The starting design was a 74-residue minibinder directed at a thioesterase domain-containing protein from Pseudomonadota.

Target sequence: MAVESCENRHARLRLDVDHTHLSPGGTVSRPTMMLLADTAVYAAILSTMGAVVLSVTTNLNINFLRKPEPHRSLFGESKLMKVGKRLIVGKVIIYSEHDQEPVAHATCKYSIPPEPISSQDRC

Starting design: MDRKFLERMEWLDEALGDDDPYITFTMDVGKDGKFRGEFIIESDSDEELRELRRVARRFRKRFPDTPIIVRRLQ

Computed backbone of the complex, before any changes:
């Protein structure tokens, strides 16, 4: 996966599809799309809050709308809908290259630990 | 994301083969720290729904801790 762009509360990731991303039937696997969505939101978090943010996904809702073409890149476009002290809510839309209709849509919640006790001790 | 749900989605992907129903996956973690995941599979075809229910029965046998719901697309 490669970051095409990122800015405050927004990121766009590209996945150039190869054989490791395909299901046995030759279409892009849904687990691959799950990882793309999660990574796209996390990239937006890092762009907004910095590289030392420790966050964990606490909720994911993903809708698989249709199978993408196996030989086209996928794009995950993420936006942070809420950036709170302990809670981040983001959304992702996944597109296939050259296709205007989404192949998947997701919402995510990320938890930020209240105090990273060990981050200073373990650098 | 909990790796077990990636495994369950991989199994479902394989079992569905070329079929392309609408699939929703939801995951939560509660205050107890436990992950709960759920799959919802939807179709507007009676013939497809019958096959999806067979797939869901197989899913439940292999993954009894993870709910899967088959229903008509609204």
């Amino acid at each position: 996966m490669a970051v095409e762009s990122c800015e405050n509360r927004h990121a766009r990731l590209r996945l150039d599809v190869d054989h490791t991303h395909l299901s046995p039937g030759g279409t892009v696997s849904r687990p691959t799309m799950m990882l793309l969505a999660d990574t796209a939101v996390y990239a937006a978090i890092l762009s907004t809050m910095g590289a030392v943010v420790l966050s964990v996904t606490t909720n994911l809702n993903i809708n698989f709308l249709r199978k993408p073409e196996p030989h086209r890149s996928l794009f995950g476009e993420s936006k942070l809908m809420k950036v709170g002290k302990r809670l981040i809510v983001g959304k992702v839309i996944i597109y296939s290259e050259h296709d205007q209709e989404p192949v998947a849509h997701a919402t995510c919640k990320y938890s930020i630990p209240p105090e990273p006790i060990s981050s200073q001790d373990r650098c | 994301m909990d790796r077990k749900f990636l495994e369950r989605m991989e199994w479902l992907d394989e079992a569905l083969g070329d079929d392309d129903p609408y699939i929703t996956f939801t995951m939560d973690v509660g205050k107890d720290g436990k992950f709960r995941g759920e799959f919802i599979i939807e179709s507007d075809s009676d013939e497809e729904l019958r096959e999806l229910r067979r797939v869901a029965r197989r899913f439940r046998k292999r993954f009894p801790d993870t709910p899967i719901i088959v229903r008509r697309l609204q």

All structures and outcomes were computed, the latter from interface scores, and none came from experiment. Residues below belong to the binder unless assigned to the target.

The binder's first strand paired with the target strand spanning T58 to F64. Beside it, L6 and M9 of the first helix and F25 of the strand covered a hydrophobic patch around target M34. D13 and D20 formed salt bridges with target R30, while the loop from G17 to D20 hydrogen-bonded to target K67.

## Mutant 1

D20A, I23L and F25L together scored below the starting design. Alanine could not keep the salt bridge to target R30, and L23 no longer packed against that arginine. L25 reached target F64 but left M34 and L60. The strand stayed paired, suggesting that the cost lay in side-chain contacts.

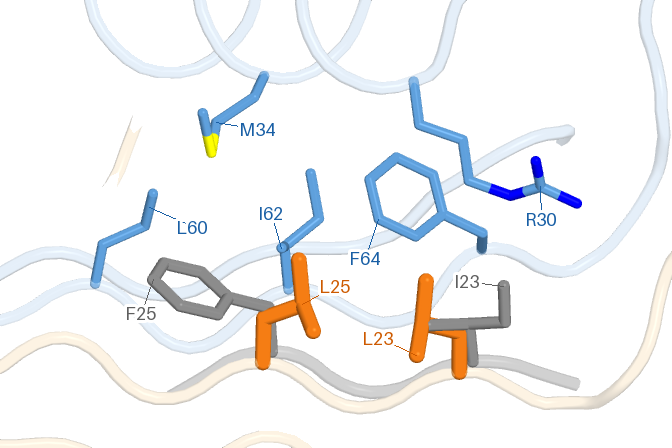
F25L and I23L near target R30, M34, L60, I62 and F64, with old side chains gray, new ones orange and target residues blue. Here and below, any dashes link polar atoms that lie close in one sampled model; the text counts only contacts that most of the models share.

## Mutant 2

The calculation strongly disfavored E10N with F25I. The shorter N10 only grazed target P31, and I25 kept target I62 while losing M34 and L60. A compact, branched side chain probably covered less of the patch than the phenyl ring had.

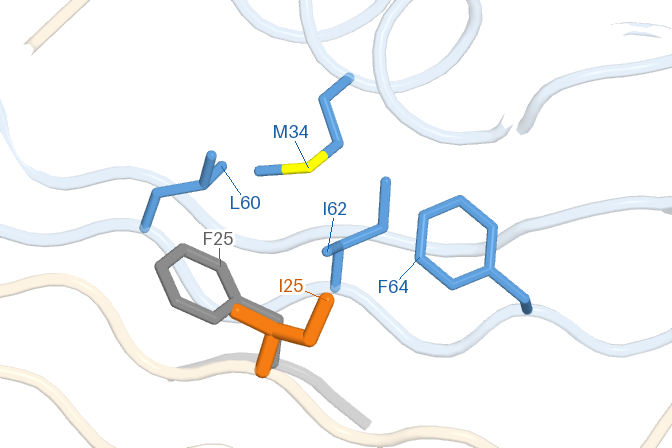
F25I with target M34, L60, I62 and F64.

## Mutant 3

Combining M1F, D20F and P21Q gave a mutant far inferior by the score. F1 added packing on target D38, and Q21 on target R66. However, F20 lost the aspartate's salt bridge and its hold on target R66 and K67, plausibly because an aromatic ring was a poor match for this basic region.

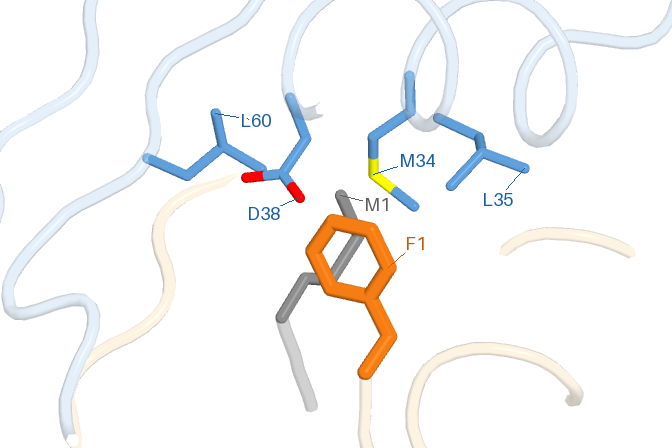
M1F beside target M34, L35, D38 and L60.

## Mutant 4

The pair I23W and T24W scored far below the starting design. Both tryptophans packed on the target, but position 23 lost its backbone hydrogen bond to target F64, and positions 24 and 26 lost their bonds to target N63 and N61. The bulky rings may have disturbed the strand pairing.

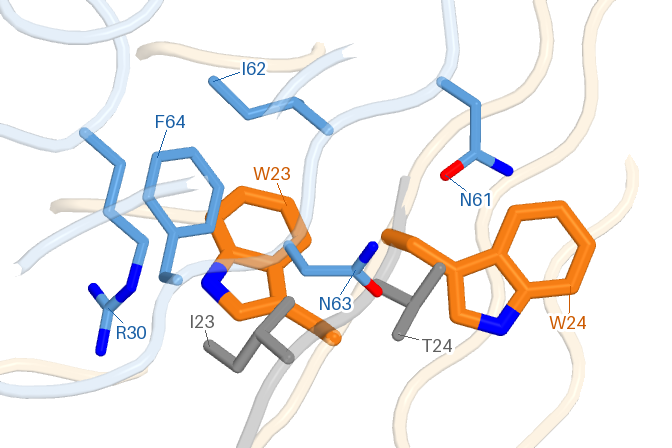
I23W and T24W against target R30, N61, I62, N63 and F64.

## Mutant 5

Y22F, F25L and R54E were disfavored as a set. F22 lay on target L65 as tyrosine had, and position 54 made no steady contact in either form. The visible losses were packing between position 25 and target L60, and the bond from D19 to target K67.

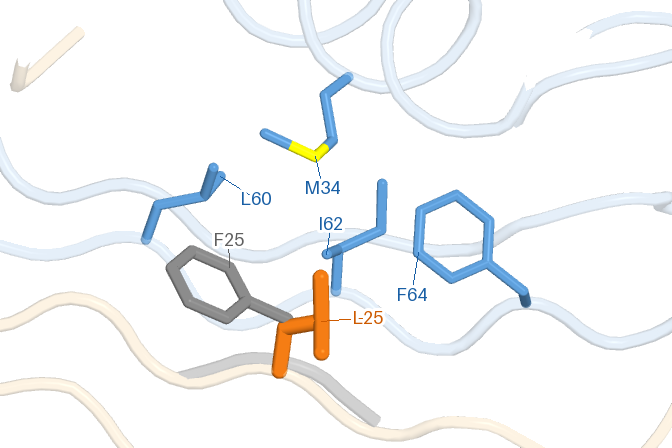
F25L among target M34, L60, I62 and F64.

## Mutant 6

With E10W and D20E, the design scored well below the start. W10 spread beyond target P31 onto L22 and S29, whereas E20 gave up the salt bridge to target R30 and the contacts with R66 and K67. Broader packing on the helix evidently did not ensure a better interface.

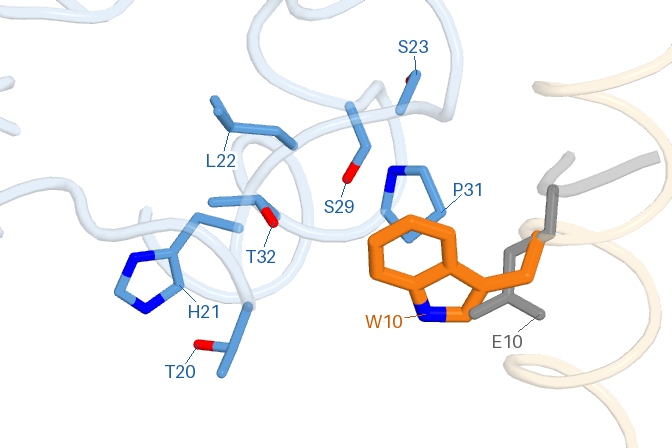
E10W near target L22, S23, S29 and P31.

## Mutant 7

E14K, D20S and T24A proved much inferior by the score. K14 left target P24, S20 offered target R30 a hydrogen bond in place of a salt bridge, and A24 lacked the hydroxyl that could bond to target N63. The substitutions also made the binder less acidic near a basic surface, which may have added to the cost.

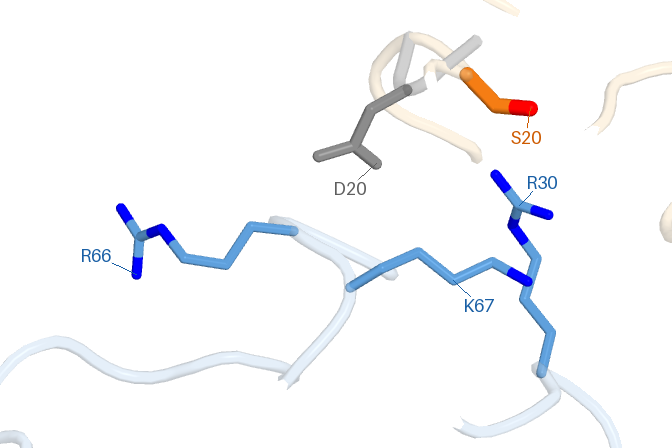
D20S with target R30, R66 and K67.

## Mutant 8

P21I with D28G was heavily disfavored. Position 21 hardly met the target before or after, but the neighboring D20 lost its salt bridge, perhaps because proline had shaped the loop. G28 lost the hydrogen bond to target N59, and glycine also tends to destabilize strands.

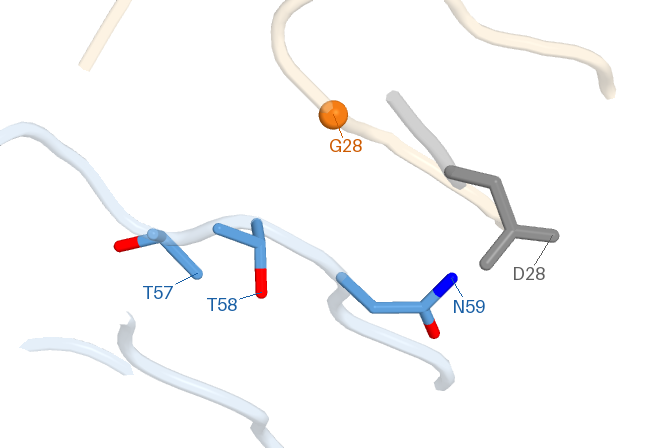
D28G opposite target T57, T58 and N59.

## Mutant 9

V29R, F35P and R62E together scored above the starting design. R29 kept valine's backbone pairing and packing with target T58, while also reaching target V56 and hydrogen-bonding to the backbone of target T57. Arginine suits such a role, with a long stem for packing and a tip that donates hydrogen bonds.

Neither P35 nor E62 touched the target steadily, so R29 offered the most direct explanation, although it was not tested alone. All three substitutions were carried forward in the best design so far.

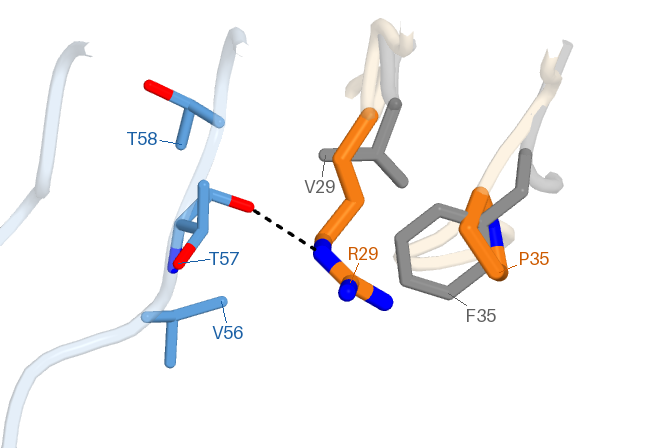
V29R and F35P with target V56, T57 and T58.

## Mutant 10

F25H and R29Y scored far below the best design so far, now mutant 9. The more polar H25 packed on target I62 instead of M34 and L60. Y29 retained target T58 but lost V56 and the bond to T57, so both the hydrophobic patch and the end of the strand were less well covered.

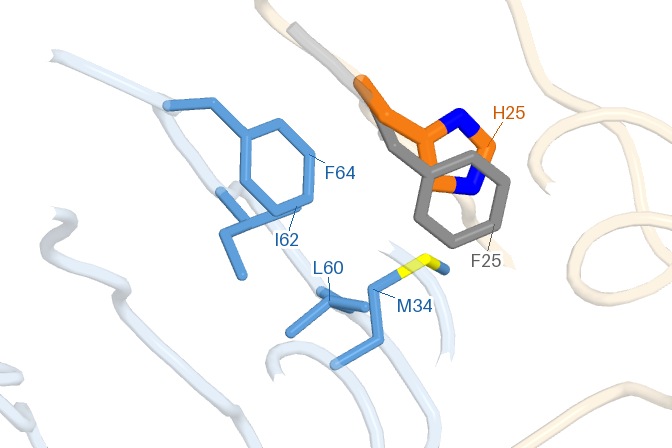
F25H beside target M34, L60, I62 and F64.

## Mutant 11

The combination of L6R, F25M and T26D was markedly inferior by the score. M25 preserved the hydrophobic contacts, and D26 gained hydrogen bonds to target N59 and N61. R6, however, lost leucine's packing on target P31 and M34, suggesting that a charged side chain fitted poorly on this nonpolar surface.

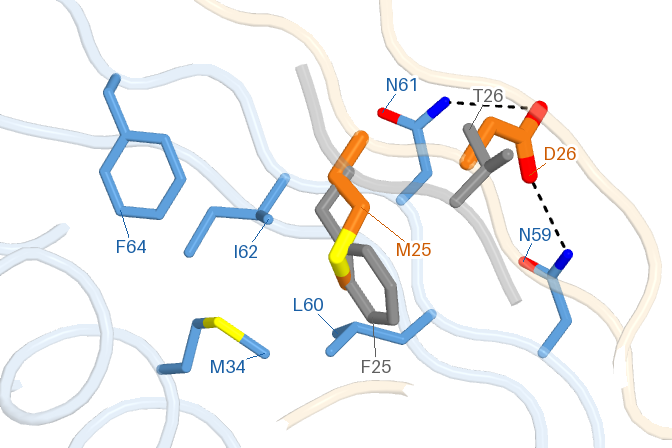
F25M and T26D with target M34, N59, L60, N61, I62 and F64.

## Mutant 12

R3E, D20E and I23M scored about level with mutant 9 and were not retained. Position 3 stayed clear of the target, and M23 reproduced isoleucine's contacts with target R30 and F64. E20 still packed on target K67 but lost the salt bridge to R30, which therefore seemed dispensable in this setting.

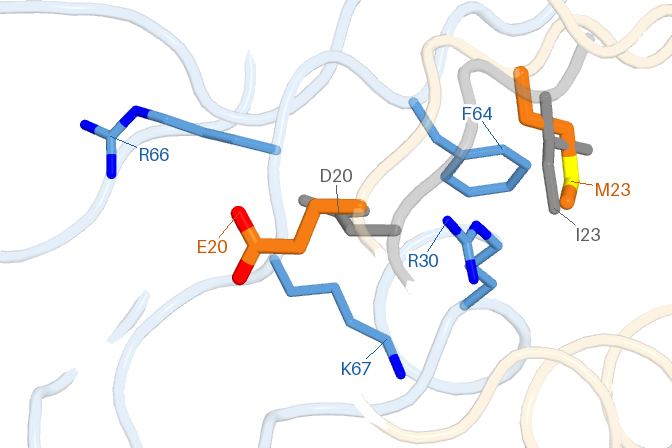
I23M and D20E near target R30, F64, R66 and K67.

## Mutant 13

The calculation disfavored E10M with D13L by a wide margin. It found no reliable binding pose, so the new contacts could not be read. E10 had only brushed target P31, whereas D13 had held target R30 by both a salt bridge and a hydrogen bond to its backbone. Leucine's side chain could supply neither, making D13L the likelier cause.

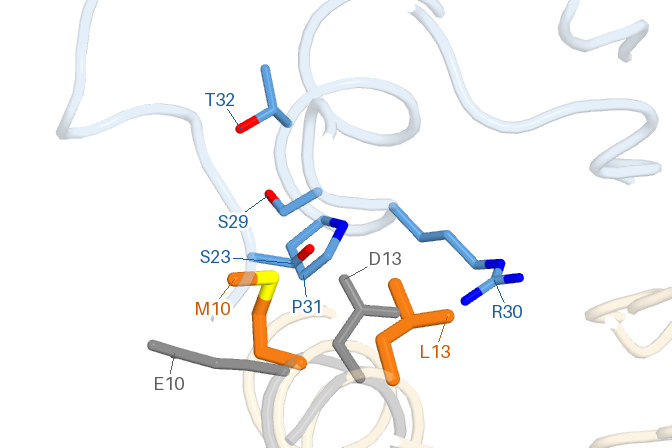
D13L and E10M laid onto the earlier design's pose, with target S23, S29, R30, P31 and T32.

## Mutant 14

D19P and F25I put the score far below that of the best design so far. P19 lost the backbone hydrogen bond to target K67, possibly because proline restricts the shape of a loop. I25 kept target M34 and picked up I62 and F64, but left L60.

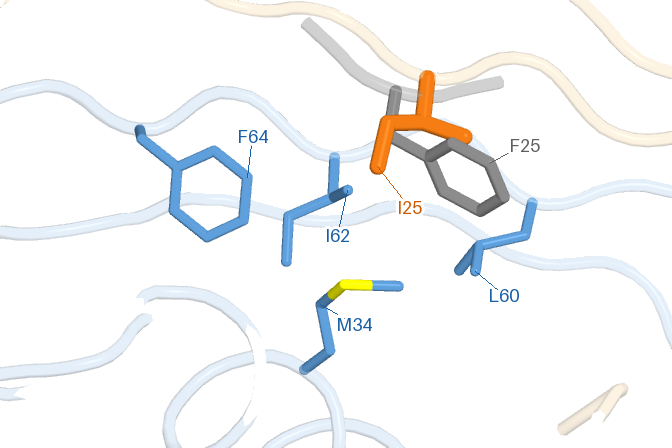
F25I amid target M34, L60, I62 and F64.

## Mutant 15

F5L, F25Y and T26S were together inferior by the score. L5 gained packing on target M34, and S26 bonded to target N61, but both Y25 and L6 lost contact with target M34. Tyrosine's hydroxyl may have been awkward to accommodate in the hydrophobic patch.

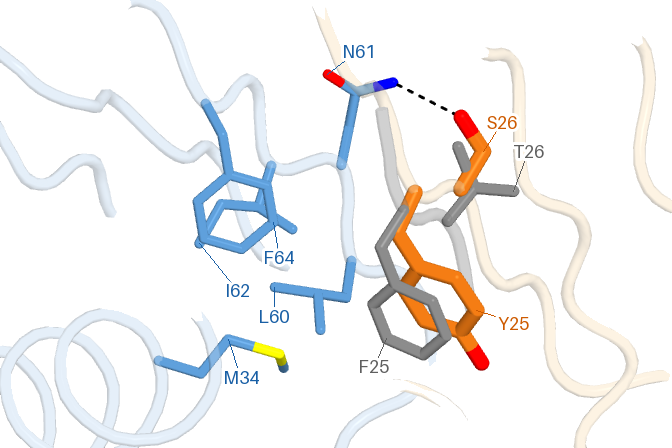
F25Y and T26S against target M34, L60, N61, I62 and F64.

## Mutant 16

D19E paired with F25I was strongly disfavored. E19 kept the negative charge yet lost the backbone bond to target K67, hinting that loop geometry mattered beyond charge. I25 packed on target M34 and F64 and again missed L60.

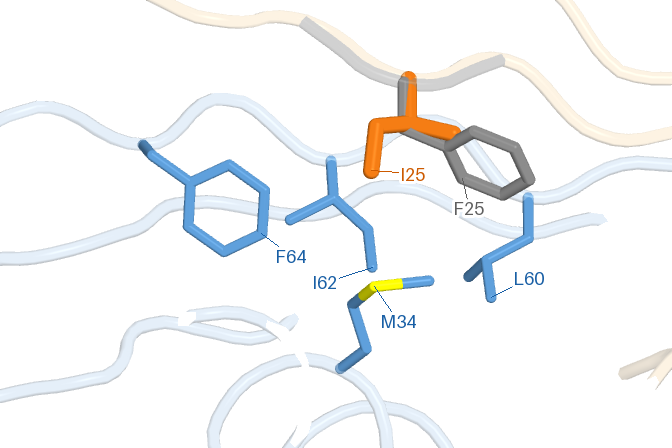
F25I facing target M34, L60, I62 and F64.

## Mutant 17

M9L with Y22I was superior by the score to mutant 9. L9 touched the same target residues as methionine had (R30, P31, M34 and F64), and position 22 remained at the fringe, near target F64 and L65. Elsewhere, M1 and L6 gained packing on target L35, and D20 on target R66, while M1 lost a bond to target D38.

The less flexible leucine may have seated the helix better, and isoleucine generally favors strands, but the contacts did not settle which mattered. Both substitutions were carried forward.

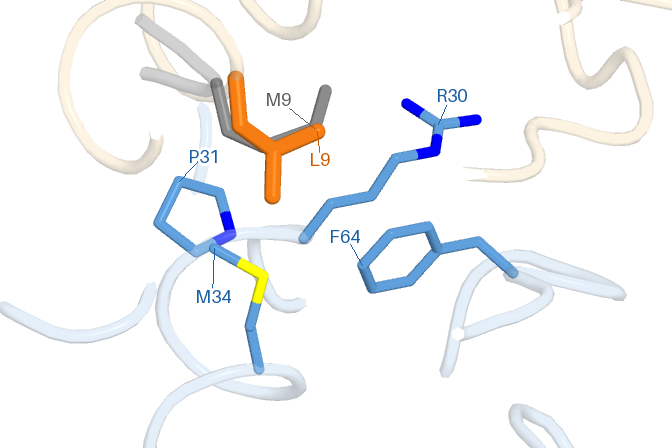
M9L among target R30, P31, M34 and F64.

## Mutant 18

F25I and R29L scored below mutant 17, the best design so far. I25 lost target M34 and L60 while gaining F64. L29 still paired with target T58, but it fell short of V56 and had no polar tip to bond to the backbone of T57.

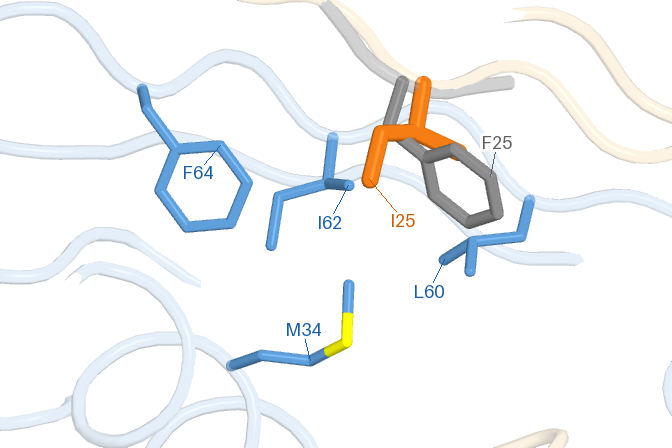
F25I alongside target M34, L60, I62 and F64.

## The final design

Mutant 17 was the best overall, carrying M9L, Y22I, V29R, F35P and R62E. It scored far above the start, and its interface was predicted with confidence.

Final design: MDRKFLERLEWLDEALGDDDPIITFTMDRGKDGKPRGEFIIESDSDEELRELRRVARRFRKEFPDTPIIVRRLQ

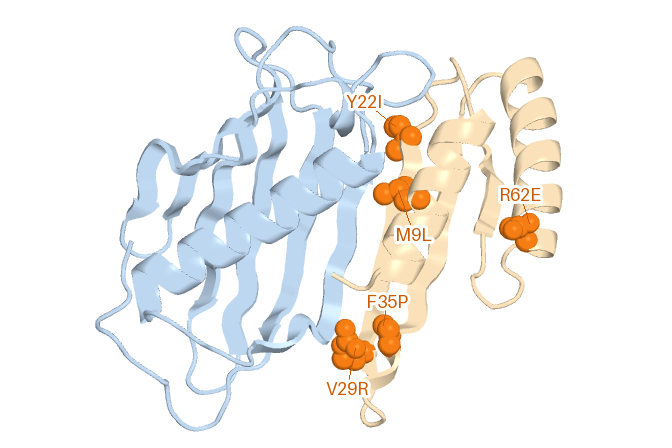
The final complex, with the target pale blue, the binder pale orange and side chains that differ from the start as orange spheres.

## What the target wants from a binder

The predictions favor a binder strand paired along target T58 to F64, with small polar residues such as T24, T26 and D28 facing the target's asparagines. At position 29, they favor a long hydrogen-bond donor such as arginine, which reached target V56 and T57.

Over the patch formed by target P31, M34, L35, L60, I62 and F64, they favor nonpolar side chains: leucine at 6 and 9, isoleucine or possibly methionine at 23, and phenylalanine at 25. Every mutant that replaced F25 scored lower, although each carried other substitutions too. Near target R30 and K67, they favor aspartate at 13 and an acidic loop that keeps D19 and an acid at 20.

The changes to avoid, judging from these combined substitutions, are charge or polarity in the hydrophobic patch, tryptophans or glycine in the pairing strand, and a nonpolar replacement for D13.